# Minibinder variants against a Vibrionaceae DinB-like protein

The target is a DinB-like domain-containing protein from Vibrionaceae.

Target sequence: MSLQTSSINIAKPHGIAHPMLKGNLEGIEQAITLLERLNDEQYIYVASPYVQSSIGSHLRHIIDMYFSLMGHTKHQDLVNYDQRRRGAQVETCRETGLQELQLIKTWLLCLSKDELQATLTIQSETSIYQQHVCEITSSLQRELLFVSSHTTHHFAVMRVTAVVCNIETDGIFSYAPATASYLRSLG

Starting binder: SERDPNGDTPRERIANASSDIFLDYVESFLPKASESAKASVRWFAKNASPRIRRRARDVLRQIAEAQ

This is the structural model for those sequences.
Amino acid sequence: MSLQTSSINIAKPHGIAHPMLKGNLEGIEQAITLLERLNDEQYIYVASPYVQSSIGSHLRHIIDMYFSLMGHTKHQDLVNYDQRRRGAQVETCRETGLQELQLIKTWLLCLSKDELQATLTIQSETSIYQQHVCEITSSLQRELLFVSSHTTHHFAVMRVTAVVCNIETDGIFSYAPATASYLRSLG
Amino acid sequence: SERDPNGDTPRERIANASSDIFLDYVESFLPKASESAKASVRWFAKNASPRIRRRARDVLRQIAEAQ
Repeated sequence: MSLQTSSINIAKPHGIAHPMLKGNLEGIEQAITLLERLNDEQYIYVASPYVQSSIGSHLRHIIDMYFSLMGHTKHQDLVNYDQRRRGAQVETCRETGLQELQLIKTWLLCLSKDELQATLTIQSETSIYQQHVCEITSSLQRELLFVSSHTTHHFAVMRVTAVVCNIETDGIFSYAPATASYLRSLG
Repeated sequence: SERDPNGDTPRERIANASSDIFLDYVESFLPKASESAKASVRWFAKNASPRIRRRARDVLRQIAEAQ
């Protein structure tokens, strides 16, 4: 209960991020806008059978990737996107989601050109049927591009729930108009 | 919710993970801590759980010493 939940007012970040981070910042801002349009029940709602996970669950995955990157210096520059934070409340608490998105935004605005060039080792699961982990050399900037693209995939699934719940999505996600009309017809 | 020796509830301990990761980042780049990062740390120093408030105040002190 107590990152004092007055609370989504972690100091609003200021400044201009490195231009390569525009996609990351746009994705974070779109997620913040979506969460501001939700209530707490919609955040955890699973629009079965069209999706198998809530907006909160998808958001947790996005946020975990960013925090894995943010924390790289404390882990010998080793990043494993398949590691989950134990007991993270972000999946079920909309206010926590907003707080963590603001921290990520602050981080992105702080990143320098030199930090973006940091070398990382990425551990990644490569098979859905059996544990198979590989390690590849990468950089923070390369991984931020990957996370931005991966965020778009989660947004597509989250948008299904938003449409089913009649949450206004104009101006925060891109869909072809026909797809949006079809999804609305299901609700 | 029973508080631990740091003054935190179980829920606060779990929620502290993201705050700790952010504060770890700020400590890694103390001389280059931006005004936005410092503002976030000041917010933690006033509003976070008891342990995070104490940590945030320490980070602010470290920033002042490094800059």

All structures and outcomes here come from computed models, not from measurement.

## 1. p.Glu12Leu, p.Ile21Gln, p.Phe29His

This mutant's engagement with the target likely fades relative to the starting binder, which serves as the baseline. There, binder Ile21 rests against target Phe67 and Met70, binder Phe29 meets target Glu115, and binder Glu12 has no consistent partner. A polar glutamine plausibly suits the hydrophobic patch poorly, but the mutant has no reliable placement on the target, and the edits cannot be separated.

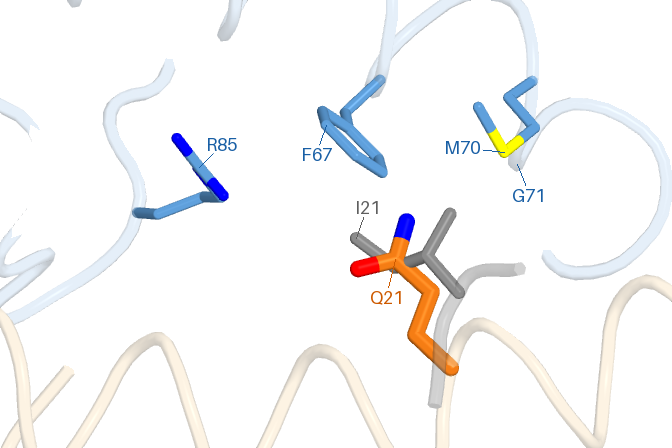
Binder p.Ile21Gln on the baseline pose, with the old side chain gray, the new one orange, and target Phe67, Met70, Gly71 and Arg85 blue. Dashes in these pictures mark polar contacts in a single prediction; only those that persist from model to model count as bonds in the text.

## 2. p.Phe22Leu

The predicted consequence of p.Phe22Leu is weakened binding. In the baseline, Phe22 on the binder's first helix lies against target Met70, Leu103 and Thr106. Leucine is also hydrophobic, yet gives no dependable complex, suggesting that this site needs the ring's reach or broad face.

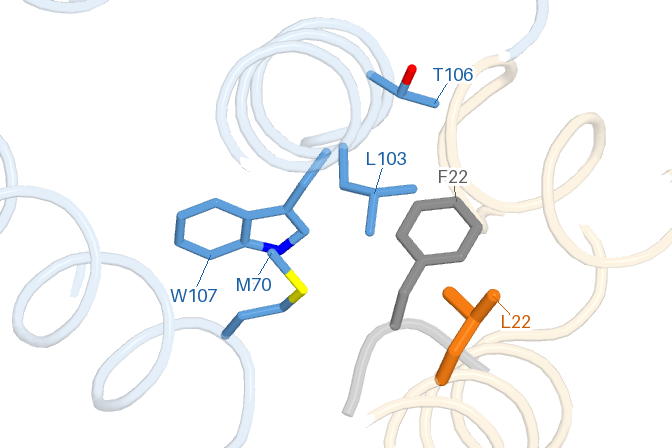
Binder p.Phe22Leu on the baseline pose, beside target Met70, Leu103, Thr106 and Trp107.

## 3. p.Arg11Gln, p.Glu12Gln, p.Phe22Ala

Modelled binding after these edits is worse than the baseline's, and the pose is uncertain. Binder Arg11 only grazes target Gln89, and binder Glu12 holds no contact. The likeliest cause is alanine at binder position 22, which removes the ring covering target Met70 and Leu103, though the glutamines may contribute.

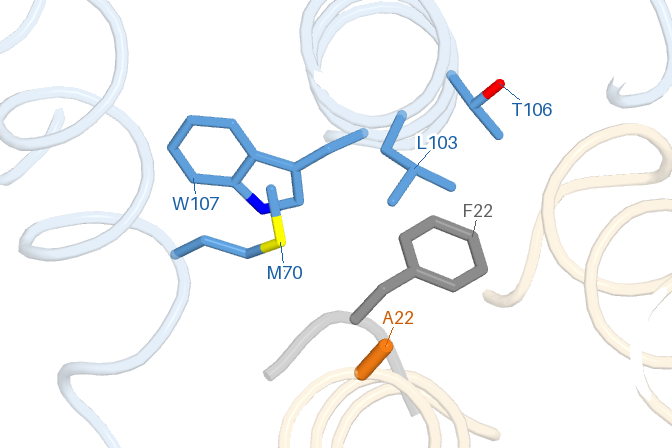
Binder p.Phe22Ala on the baseline pose, facing target Met70, Leu103, Thr106 and Trp107.

## 4. p.Ile21Phe, p.Ser49Phe

This mutant's engagement is expected to fade, and it finds no convincing orientation. Phenylalanine may be too bulky where binder Ile21 fits against target Phe67 and Met70. Binder Ser49 lies in a loop without a regular target partner, so a ring there could simply be left exposed. Either edit could be responsible.

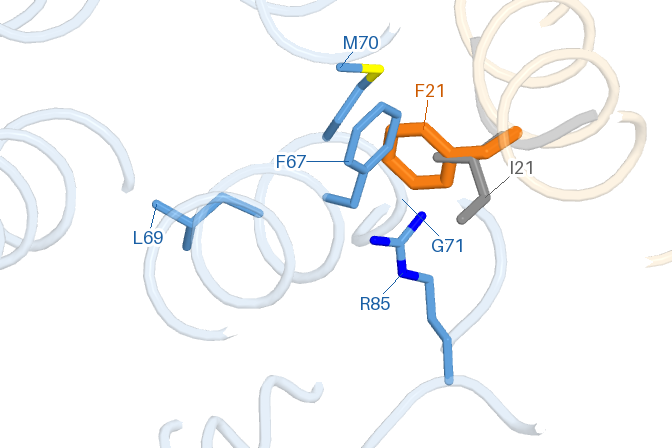
Binder p.Ile21Phe on the baseline pose, near target Phe67, Leu69 and Met70.

## 5. p.Ala15Ile, p.Ser18Asn, p.Phe44Tyr

The computed consequence is weakened binding. In the baseline, binder Ser18 sits against target Phe67 and hydrogen-bonds to target Glu100, binder Ala15 brushes target Gln89, and binder Phe44 leans on target Leu103. Every replacement is larger, so crowding is plausible, but the mutant's placement is too uncertain to show it.

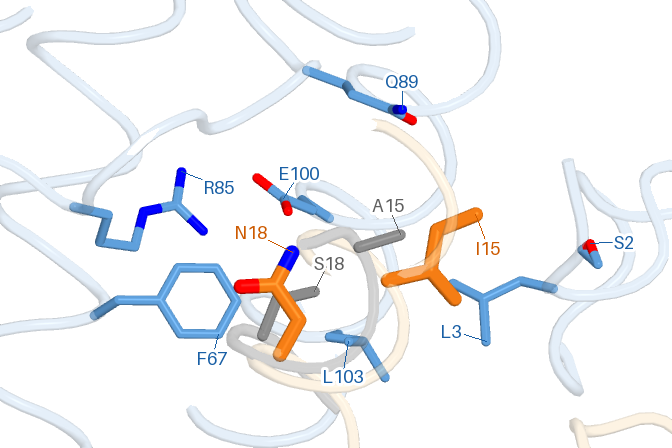
Binder p.Ser18Asn and p.Ala15Ile on the baseline pose, with target Phe67, Gln89, Glu100 and Leu103.

## 6. p.Thr9Glu, p.Phe22Met, p.Ser36Asn

Predicted binding falls below the baseline's, with no trustworthy pose. The binder's loop residue Thr9 has no lasting contact, while Ser36 on its second helix touches target Pro13 and hydrogen-bonds to the backbone of target His14. Asparagine could disturb that arrangement. Flexible methionine may also be a poor substitute for the binder's Phe22 ring, consistent with mutant 2.

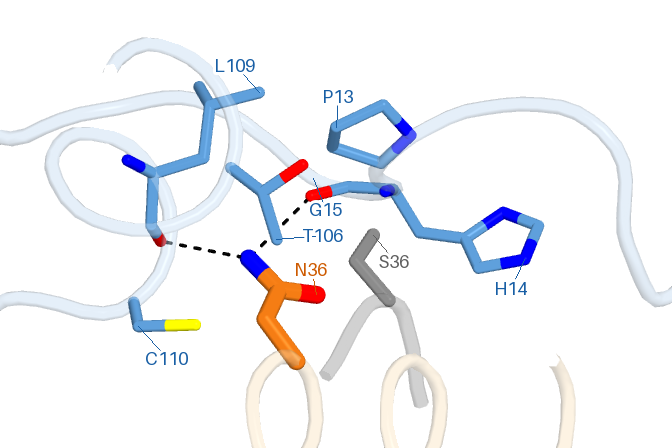
Binder p.Ser36Asn with target Pro13, His14, Thr106, Leu109 and Cys110.

## 7. p.Ser18Ile, p.Ser36Glu, p.Asn47Gln

Engagement is predicted to fade with these edits. Both binder serines lose hydroxyls, at positions that hydrogen-bond to target Glu100 and His14 in the baseline, whereas binder Asn47 has no stable partner. Branched isoleucine may fit badly beside target Phe67, but without a settled pose no single edit can be blamed.

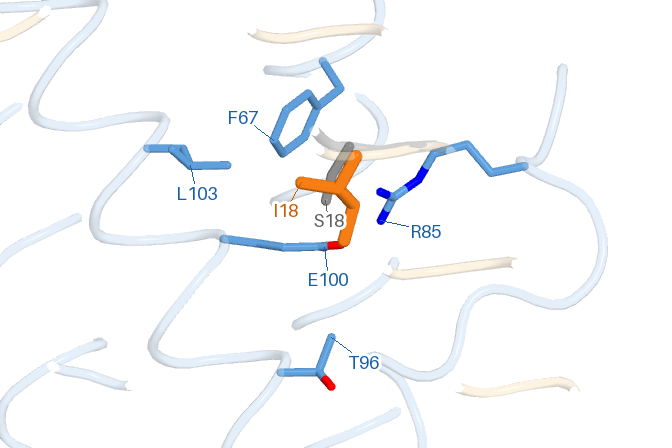
Binder p.Ser18Ile on the baseline pose, among target Phe67, Arg85, Glu100 and Leu103.

## 8. p.Arg11Phe

The expected consequence of p.Arg11Phe is weakened binding, with no reliable complex. Binder Arg11 makes only glancing contact with target Gln89, so the contacts do not explain this result. A charged, helix-friendly residue may serve the binder's own fold better than an aromatic ring here.

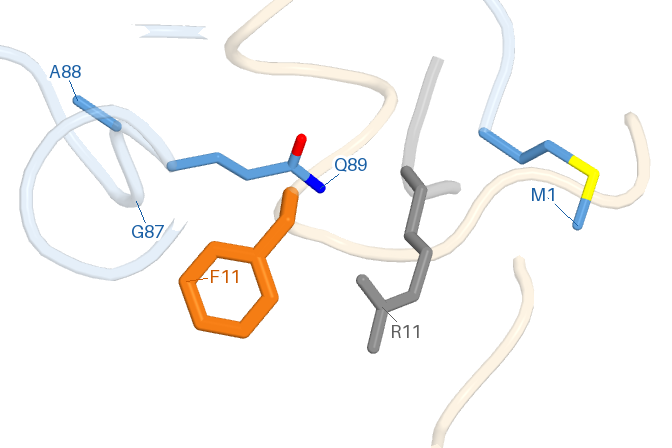
Binder p.Arg11Phe on the baseline pose, near target Gly87, Ala88 and Gln89.

## 9. p.Ile21Ala, p.Tyr25Glu, p.Phe44Tyr

Computed binding is worse than the baseline's, and the placement is doubtful. In the baseline, binder Tyr25 lies against target Met70, Trp107 and Cys110 and hydrogen-bonds to target Glu115. Glutamate removes that ring and may repel the target's carboxylate. Binder Ala21 offers target Phe67 less surface, and binder Tyr44 adds a hydroxyl near target Leu103. Each could contribute.

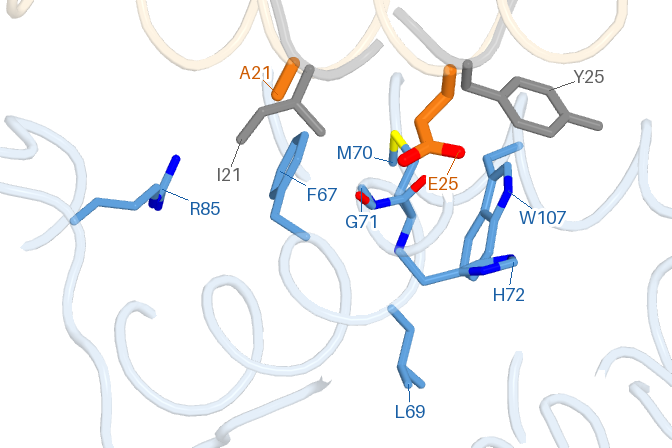
Binder p.Tyr25Glu and p.Ile21Ala on the baseline pose, with target Phe67, Met70 and Trp107.

## 10. p.Glu12Thr, p.Ala39Ile, p.Asn47Trp

This mutant's modelled engagement fades, and its orientation is unresolved. Of the original binder residues, only Ala39 reaches the target, lightly, at Ala11. Extra bulk on the binder's second helix might interfere, but the contacts offer no clear explanation.

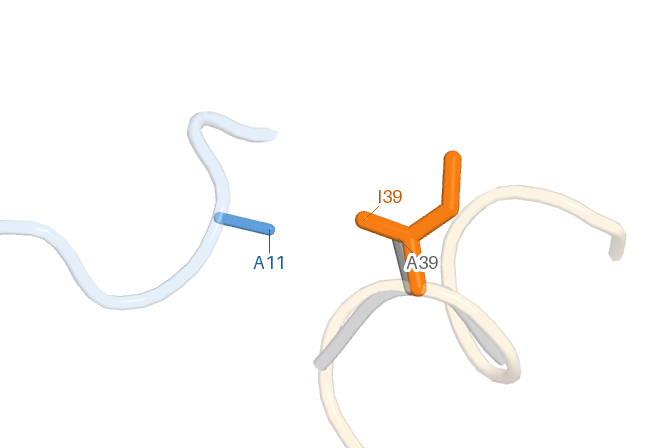
Binder p.Ala39Ile on the baseline pose, beside target Ala11.

## 11. p.Glu12His, p.Ala48Tyr, p.Ser49Leu

The predicted result is weakened binding, without a dependable pose. None of these binder positions steadily touches the target in the baseline, so lost contacts do not account for it. Larger residues at 48 and 49 might distort the binder's loop.

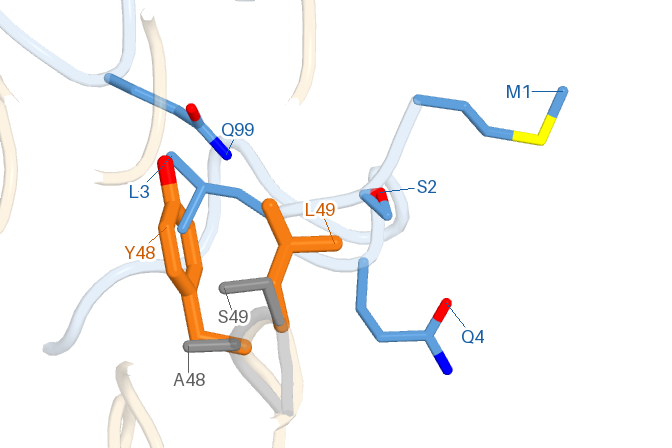
Binder p.Ala48Tyr and p.Ser49Leu on the baseline pose, near target Met1, Leu3 and Gln99.

## 12. p.Phe44Glu

Binding after p.Phe44Glu is expected to be worse than the baseline's. Phe44, on the binder's second helix, contacts target Leu103, and the mutant cannot be placed with confidence. A carboxylate is costly to bury against leucine, which suggests a preference for a nonpolar side chain. The starting binder remains the baseline.

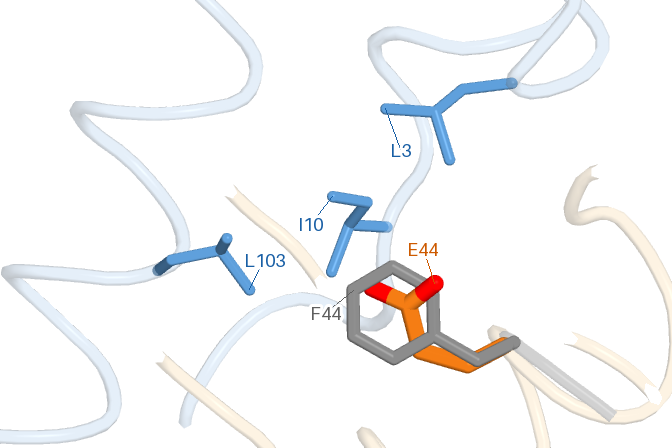
Binder p.Phe44Glu on the baseline pose, with target Leu3, Ile10 and Leu103.

## 13. p.Tyr25Trp, p.Ser36Glu

This mutant's engagement is predicted to intensify greatly. Binder Trp25 keeps tyrosine's contacts with target Trp107 and Cys110 and still hydrogen-bonds to target Glu115, though target Met70 is no longer a clear partner. Binder Glu36 gives up serine's contact with target Pro13 and its backbone hydrogen bond, only skimming target His14, Thr106 and Cys110. Elsewhere, binder Ile14 gains contact with target Ala88.

The indole plausibly helps by offering a broader face while retaining a hydrogen-bond donor. However, neither edit is tested alone, and p.Ser36Glu also occurs in the lower-ranked mutant 7. Both edits enter the baseline.

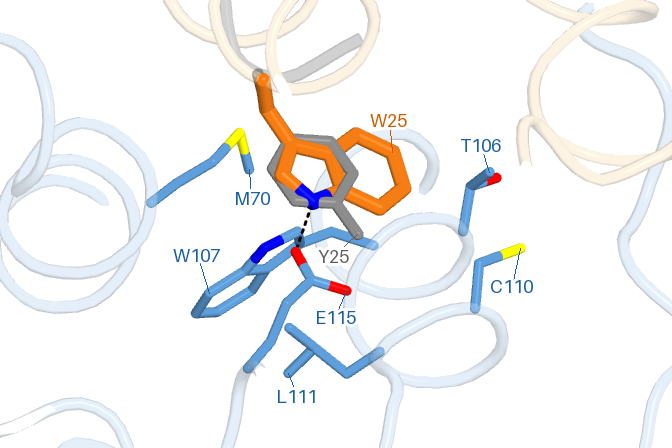
Binder p.Tyr25Trp with target Met70, Trp107, Cys110 and Glu115.

## 14. p.Phe29Lys

The computed consequence of p.Phe29Lys is strengthened binding. In the current baseline, Phe29 on the binder's first helix hardly reaches target Glu115, whereas lysine forms a salt bridge with it. Binder Trp25 loses its hydrogen bond to that glutamate, and binder Glu36 settles against target Thr106. Charge pairing appears to outweigh the lost bond, and the edit is carried forward.

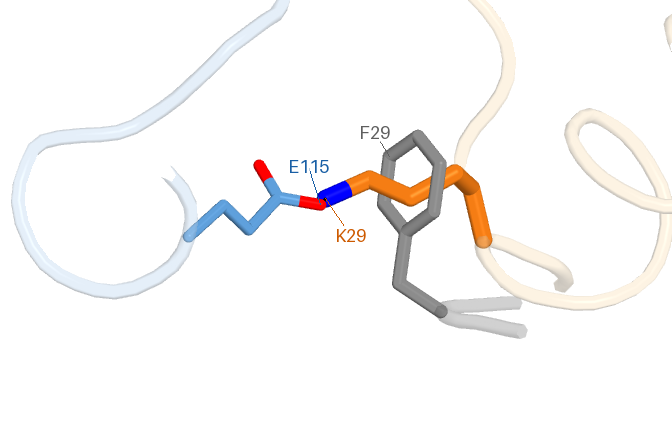
Binder p.Phe29Lys beside target Glu115.

## 15. p.Ser18Pro, p.Glu36Ile, p.Phe44Leu

Predicted binding after these edits is better than the baseline's. Binder Ile36 extends beyond target Thr106 to Leu109 and Cys110, a largely nonpolar helical surface that probably suits it better than glutamate. Binder Pro18 stays against target Phe67 and Glu100 without serine's hydrogen bond, while binder Leu44 retains only faint contact with target Leu103.

Elsewhere, binder Ser40 gains a hydrogen bond to target Thr106, and binder Lys29 nestles against target Glu115. Binder Trp25 recovers its bond to that glutamate but loses an apparently marginal contact with target Met70. The edits' separate contributions are unknown, and all three are kept.

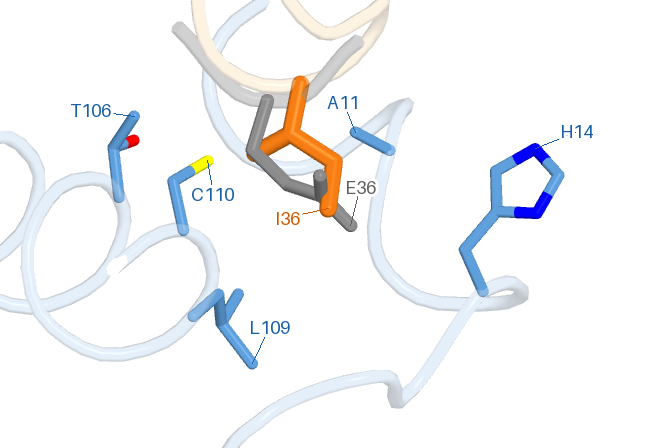
Binder p.Glu36Ile, with the old binder overlaid on the new pose, near target His14, Thr106, Leu109 and Cys110.

## The best design and what the target favors

Mutant 15 is the best overall, with predicted binding far better than the starting binder's. Relative to the start, it carries p.Ser18Pro, p.Tyr25Trp, p.Phe29Lys, p.Ser36Ile and p.Phe44Leu.

Final binder: SERDPNGDTPRERIANAPSDIFLDWVESKLPKASEIAKASVRWLAKNASPRIRRRARDVLRQIAEAQ

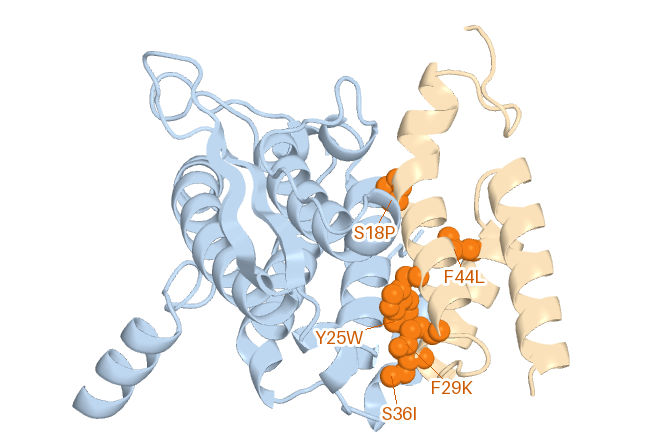
The final complex, with the target pale blue, the binder pale orange, and side chains that differ from the start as orange spheres.

The predictions favor a hydrophobic face on the binder's first helix. Compact Pro18 and aliphatic Ile21 cover target Phe67, binder Phe22 spans target Met70, Leu103 and Thr106, and binder Trp25 meets target Trp107 and Cys110. Beside this face, target Glu115 favors a positive partner, supplied by binder Lys29.

On the binder's second helix, the favored design sets nonpolar Ile36 against target Leu109 and Cys110, with binder Ser40 hydrogen-bonding to target Thr106. Binder position 44 accommodates phenylalanine or, alongside other edits, leucine.

The clearest binder changes to avoid are leucine in place of the ring at 22, glutamate at 44 and phenylalanine at 11. Less certainly, because the edits come in groups, the predictions also disfavor polar, tiny or aromatic residues at 21, an acid at 25, asparagine or isoleucine at 18, and bulky residues at loop positions 48 and 49.